Side-chain edits in a nanobody designed against a Parcubacteria protein

The target was the pyridoxamine 5'-phosphate oxidase N-terminal domain-containing protein from the Parcubacteria group.

Target sequence: MNTQIQALLDKENVGVLSVLLPDGSPHVSAMHYSYSAEPFRIFVQTALPTNKTWHFERDGDTVKGAFVVGLSENDWVTLQVRGDVSLVRDPARLEEITKIHYAKFPHAEEYRDSGNVFLEIVPNWSRYSDFKTKPKTVIRHIGE

Starting nanobody and first baseline, numbered sequentially along the chain: EVQLVESGGGLVQAGGSLRLSCVASGIIKGLLAMAWYRQPPGNERDWVATILNDRTDYADSVKGRFTVSRDNAKNTLYLQMNSLEPEDTATYYCWDLNRVIWGQGTLVTVSS

All structures and binding outcomes described here were computed, not measured.

Round 1. N53I altered a binder CDR2 asparagine that lay against target P49 and W54. The predicted effect on affinity was strongly detrimental, and the edit was dropped. The variant could not be placed reliably on the target, so contacts offered no explanation, although a β-branched side chain may have suited this loop poorly.

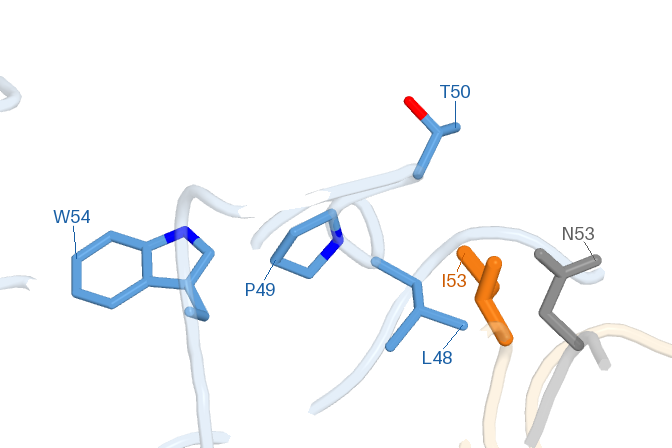
N53I near target L48, P49, T50 and W54, with the old side chain in gray, the new one in orange and target residues in blue. Throughout, dashed lines are the polar contacts of just the one model drawn; the discussion ignores those that don't recur across predictions.

Round 2. A33E/L52W/R99Q changed all three CDRs. Binder A33 had grazed target L48 and V117, and binder L52 had rested on target W54. Binder R99 had contacted target R112, including through a backbone hydrogen bond, and formed a salt bridge with target D113. The change seemed to hurt predicted binding badly and was discarded. No dependable pose emerged. A carboxylate beside hydrophobic residues or a bulky indole could have been responsible, but the edits were not separated.

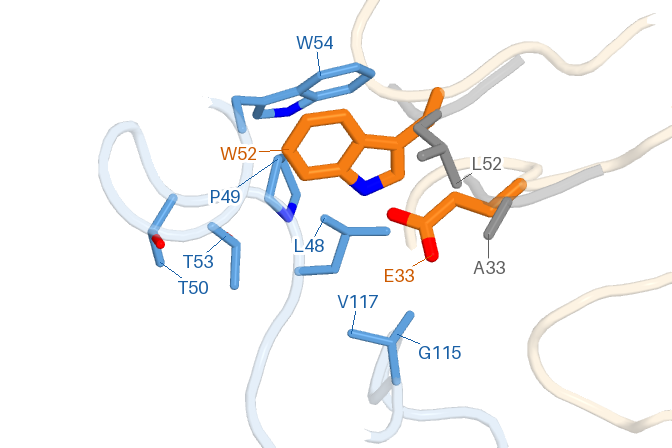
L52W and A33E laid onto the baseline pose, near target L48, P49, W54 and V117.

Round 3. In A33G/N53G/L97E, the first two edits removed side chains near target L48/V117 and P49/W54, respectively. The third replaced a CDR3 leucine that lightly touched target V88, R89 and L94. This form was predicted to perform far worse than the baseline and was not kept. Its placement was uncertain. The glycines may have made the loops too flexible, or the glutamate may have been unwelcome beside target L94.

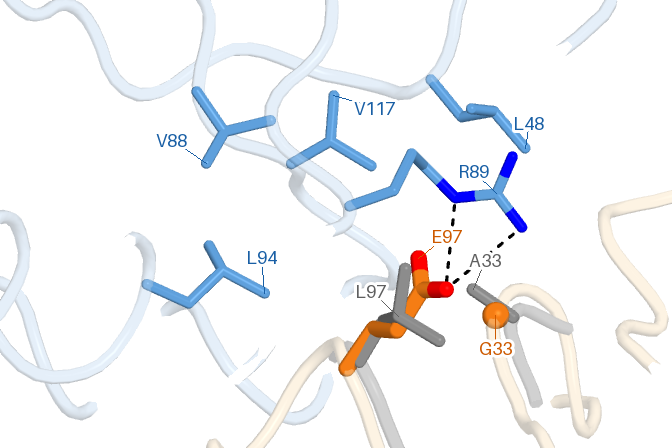
L97E and A33G near target L48, V88, R89, L94 and V117.

Round 4. V100E put a charge in place of a CDR3 valine that sat against L94 and E95 of a target helix. The modelled complex was much less stable, and the valine stayed. The binder adopted a different pose, with its E100 against target I100. In the original pose, the glutamate would probably have been repelled by target E95 and poorly matched to L94.

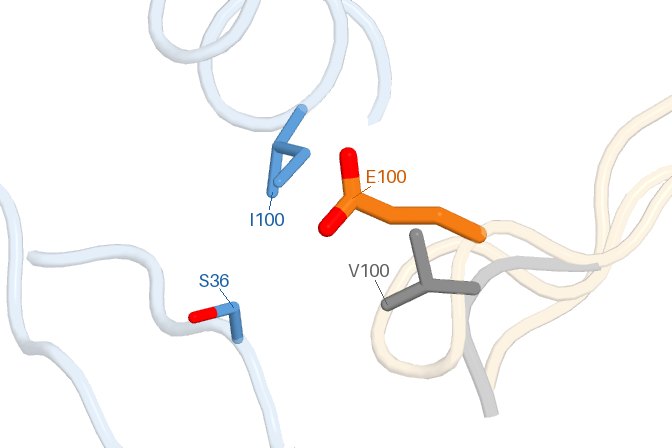
V100E with the old binder laid onto the new pose, near target S36 and I100.

Round 5. N98V/R99L made adjacent CDR3 residues hydrophobic. Binder N98 had touched target G115 and hydrogen-bonded to the backbone of N116, while binder R99 had engaged target R112 and D113. The predicted hold on the target tightened, and this variant became the baseline. Binder V98 lay against target G115 and N116. Binder L99 kept the backbone hydrogen bond to target R112 and still touched R112 and D113, without the salt bridge. Binder R55 and L97 also gained contacts with target E57 and R89, respectively. Nonpolar packing apparently outweighed the lost polar bonds, though neither edit could be credited alone.

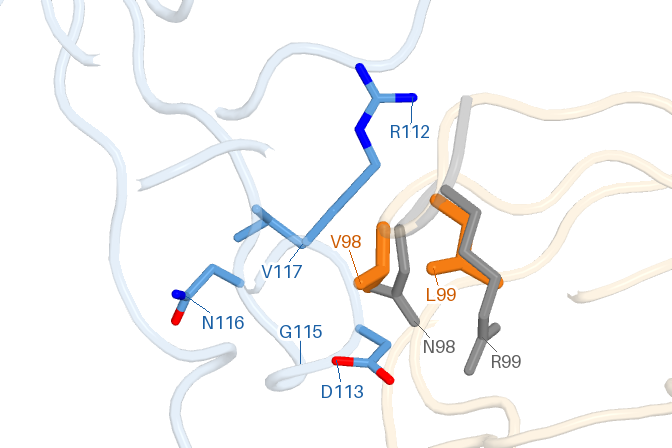
N98V and R99L near target R112, D113, G115 and N116.

Round 6. L97F/L99D replaced the binder leucines that met target R89 and target R112/D113, respectively. The expected effect on affinity was severely detrimental, so both leucines were retained. No reliable pose was obtained. Aspartate may have been repelled by target D113, and the phenyl ring may have fitted poorly near R89.

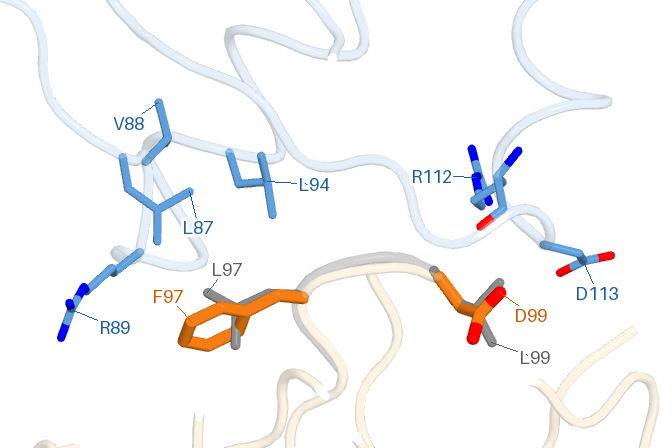
L97F and L99D near target R89, L94, R112 and D113.

Round 7. W95F reduced the size of a CDR3 aromatic residue that lay on target P91, L94 and E95. The change seemed to help predicted binding and was carried forward. Binder F95 still covered target P91 and L94 but no longer packed against E95. The smaller ring probably fitted this hydrophobic patch of the helix more comfortably.

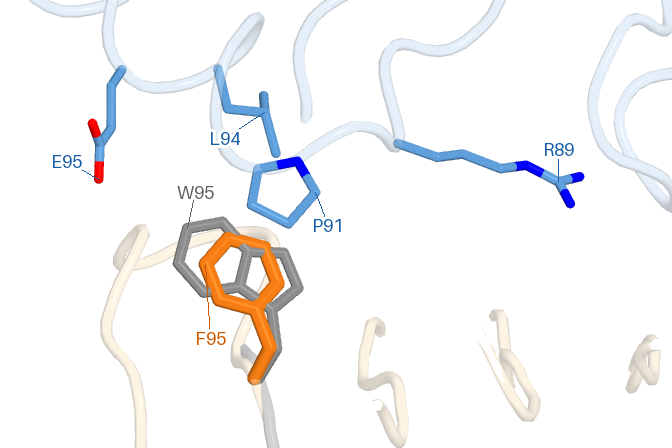
W95F near target R89, P91, L94 and E95.

Round 8. G30K/A33S/L97M changed binder G30, which had no consistent contact, A33, near target L48 and V117, and L97, which by then rested on target R89 and L94. This form was predicted to perform on a par with the baseline and was not adopted. Binder S33 hydrogen-bonded to the backbone of target N116, M97 kept the leucine's partners, and K30 only brushed target D113. The pose shifted, giving binder V98 a backbone hydrogen bond to target Y102 and bringing binder V100 against target T98. Binder K29, V98 and L99 meanwhile lost, respectively, packing on target S114, packing on G115 and the hydrogen bond to R112. Gains and losses may have cancelled.

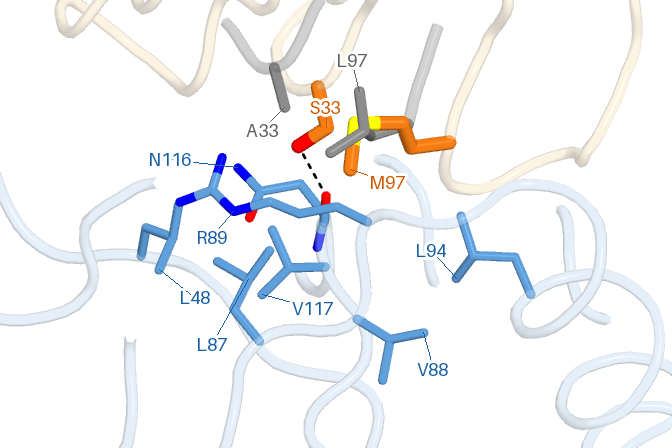
L97M and A33S near target L48, R89, L94, N116 and V117.

Round 9. K29E/L52W/L97F reversed the charge of a CDR1 lysine lying on target D113 and S114. It also enlarged the binder leucines that then touched target L87 and target R89/L94. The computed complex was far less stable, and the edits were dropped. Binder E29 scarcely reached its former partners, F97 kept the leucine's contacts, and W52 spread over target L48, L87 and R89. Binder L32 gained target L48, but binder D57 lost its contact with target R58 and its salt bridge to R89. Repulsion from target D113 and crowding around R89 were both plausible causes.

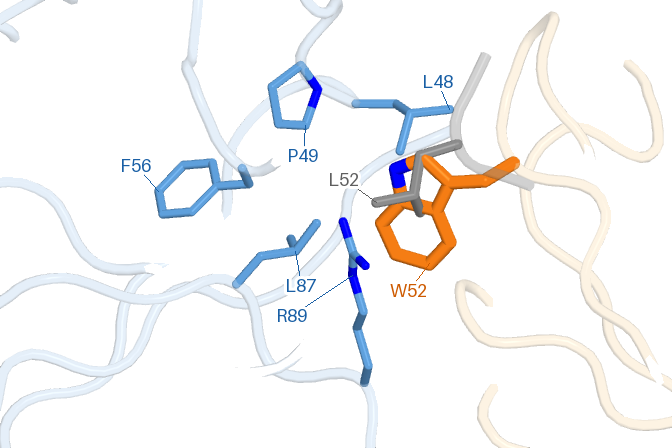
L52W near target L48, L87 and R89.

Round 10. R55N/T56N changed two CDR2 residues. Binder R55 had rested on target W54 and formed a salt bridge with target E57, whereas binder T56 had no persistent partner. The predicted hold was essentially unchanged, and the baseline stood. Binder N55 still touched target E57, and N56 remained unengaged. The lost salt bridge and W54 contact therefore appeared to contribute little.

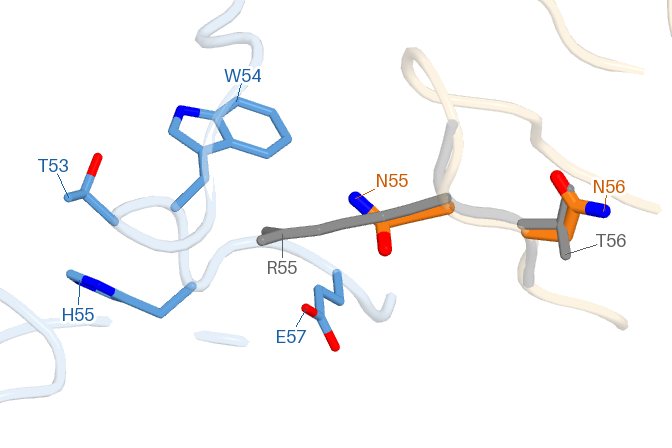
R55N and T56N near target W54, H55 and E57.

Round 11. L97Y alone replaced the binder leucine against target R89 and L94. The predicted effect on affinity was detrimental, and leucine was kept. Tyrosine touched the same residues, so the contacts did not explain the loss. Together with the phenylalanine and methionine variants, the result suggested that an aliphatic chain suited this site better than a rigid ring.

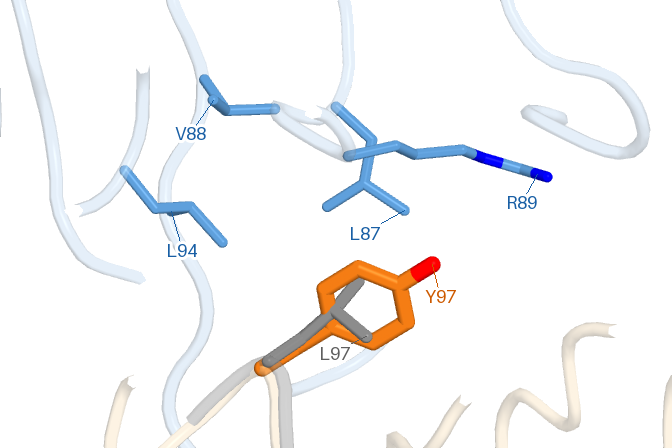
L97Y near target L87, V88, R89 and L94.

Round 12. L32F/T56V changed binder L32, which just reached target L48, and binder T56, which had no steady partner. The change seemed to do next to nothing for predicted binding and was not retained. Binder F32 only skimmed target L48 and S114, V56 found no partner, and binder K29 lost its packing on target S114. The added hydrophobic surface probably remained largely unburied.

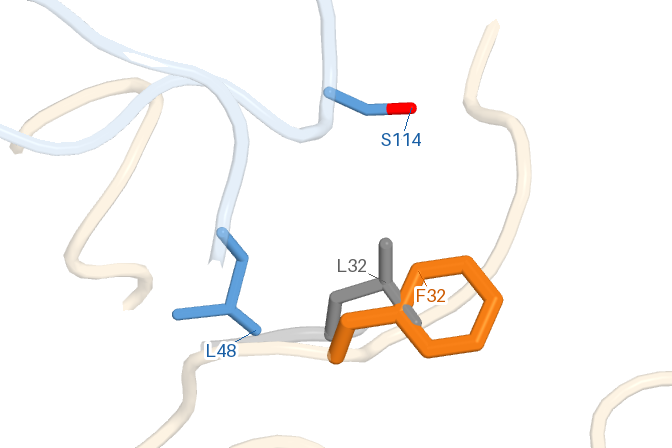
L32F near target L48 and S114.

Round 13. A33S/D57E/V100A changed binder A33, near target L48 and V117, and binder V100, on target L94 and E95. It also lengthened binder D57, which had touched target R58, hydrogen-bonded to the D59 backbone and formed a salt bridge with R89. This form was predicted to outperform the baseline and replaced it. Binder S33 bonded to the target N116 backbone, E57 kept only the salt bridge, and A100 met target L94, E95 and T98. In a shifted pose, binder L32 packed on target N116, D96 formed a salt bridge with target R112, and V98 made a backbone hydrogen bond to target Y102. Binder K63 also moved away from the like-charged target R58, while the K29 and L97 contacts with target S114 and R89 were lost. Alanine may have let the helix sit closer. Because A33S had brought no net gain in round 8, the improvement could be assigned only to the combination.

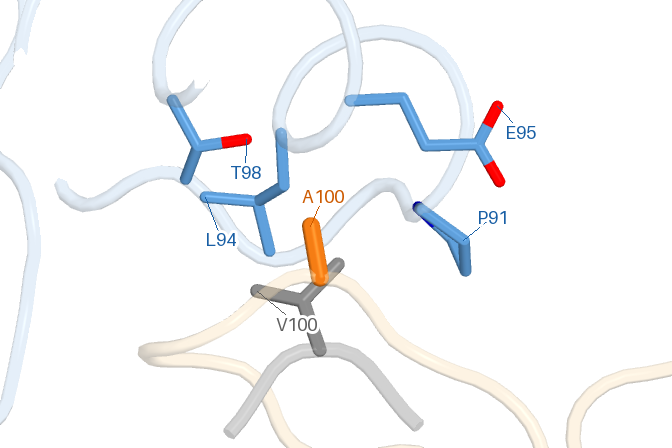
V100A near target P91, L94, E95 and T98.

Round 14. I27L/L52I/A100R changed binder I27, marginally touching target E110, L52, on target L87, and A100, against the target helix at L94, E95 and T98. The modelled complex was much less stable, and the variant was discarded. It had no trustworthy pose. Arginine may have been too large for the space beside the helix, despite the nearby target E95, although the other edits could also have contributed.

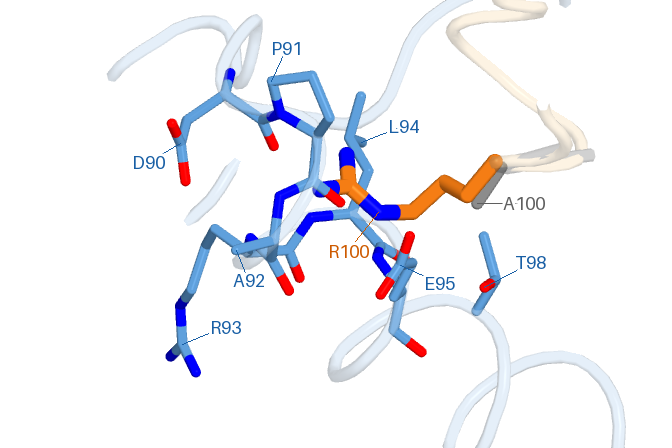
A100R laid onto the baseline pose, near target P91, L94, E95 and T98.

Round 15. I27T/R55E/A100G changed binder I27 and R55, which only grazed target E110 and K52, respectively, and removed the methyl group that binder A100 presented to the helix. The predicted hold loosened, and the baseline was kept. Binder T27 stayed marginal, E55 had no stable contact, and G100 hardly reached target L94, E95 and T98. Binder L32 exchanged target N116 for G115, and binder L52 lost target L87. Weaker packing against the helix was a likely, though unisolated, cause.

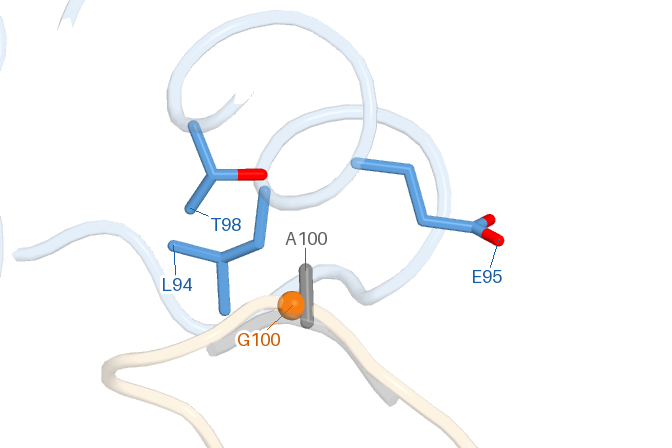
A100G near target L94, E95 and T98.

The best design overall was that of round 13, which carried A33S/D57E/W95F/N98V/R99L/V100A. It was predicted to bind far better than the starting nanobody, with a confidently modelled interface.

Final sequence: EVQLVESGGGLVQAGGSLRLSCVASGIIKGLLSMAWYRQPPGNERDWVATILNDRTEYADSVKGRFTVSRDNAKNTLYLQMNSLEPEDTATYYCFDLVLAIWGQGTLVTVSS

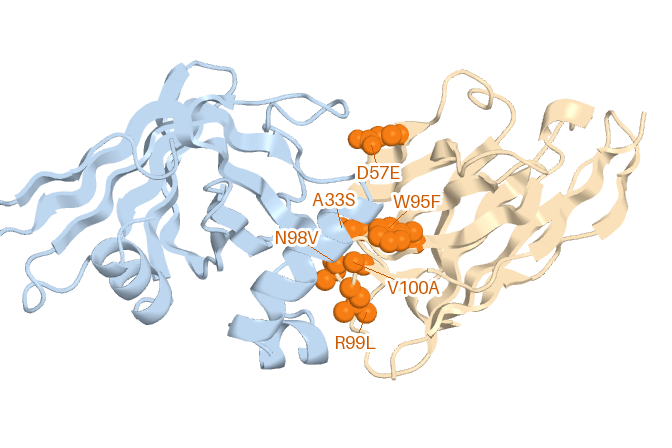
The final complex, with the target in pale blue, the binder in pale orange and side chains that differ from the start as orange spheres.

For this target, the predictions favored compact nonpolar side chains against the helix bearing P91, L94, E95 and T98. The binder supplied phenylalanine at 95, leucine at 97 and alanine at 100, supported by framework Y37 and W102. Binder V98 and L99 provided nonpolar packing around target R112, reaching N116 and E109, respectively, and binder L52 covered target L87. Polar contacts in the best model paired binder S33 with the target N116 backbone and the binder V98 backbone with target Y102. Salt bridges joined binder K29, E57 and D96 to target D113, R89 and R112. Binder positions 55 and 56 appeared to matter less.

The predictions argued most directly against isoleucine at binder position 53, tyrosine at 97 and glutamate at 100. Less certainly, since they were tried only in combinations, they disfavored tryptophan at 52, phenylalanine at 97, arginine or glycine at 100, and acidic residues at 29 or 99, near target D113.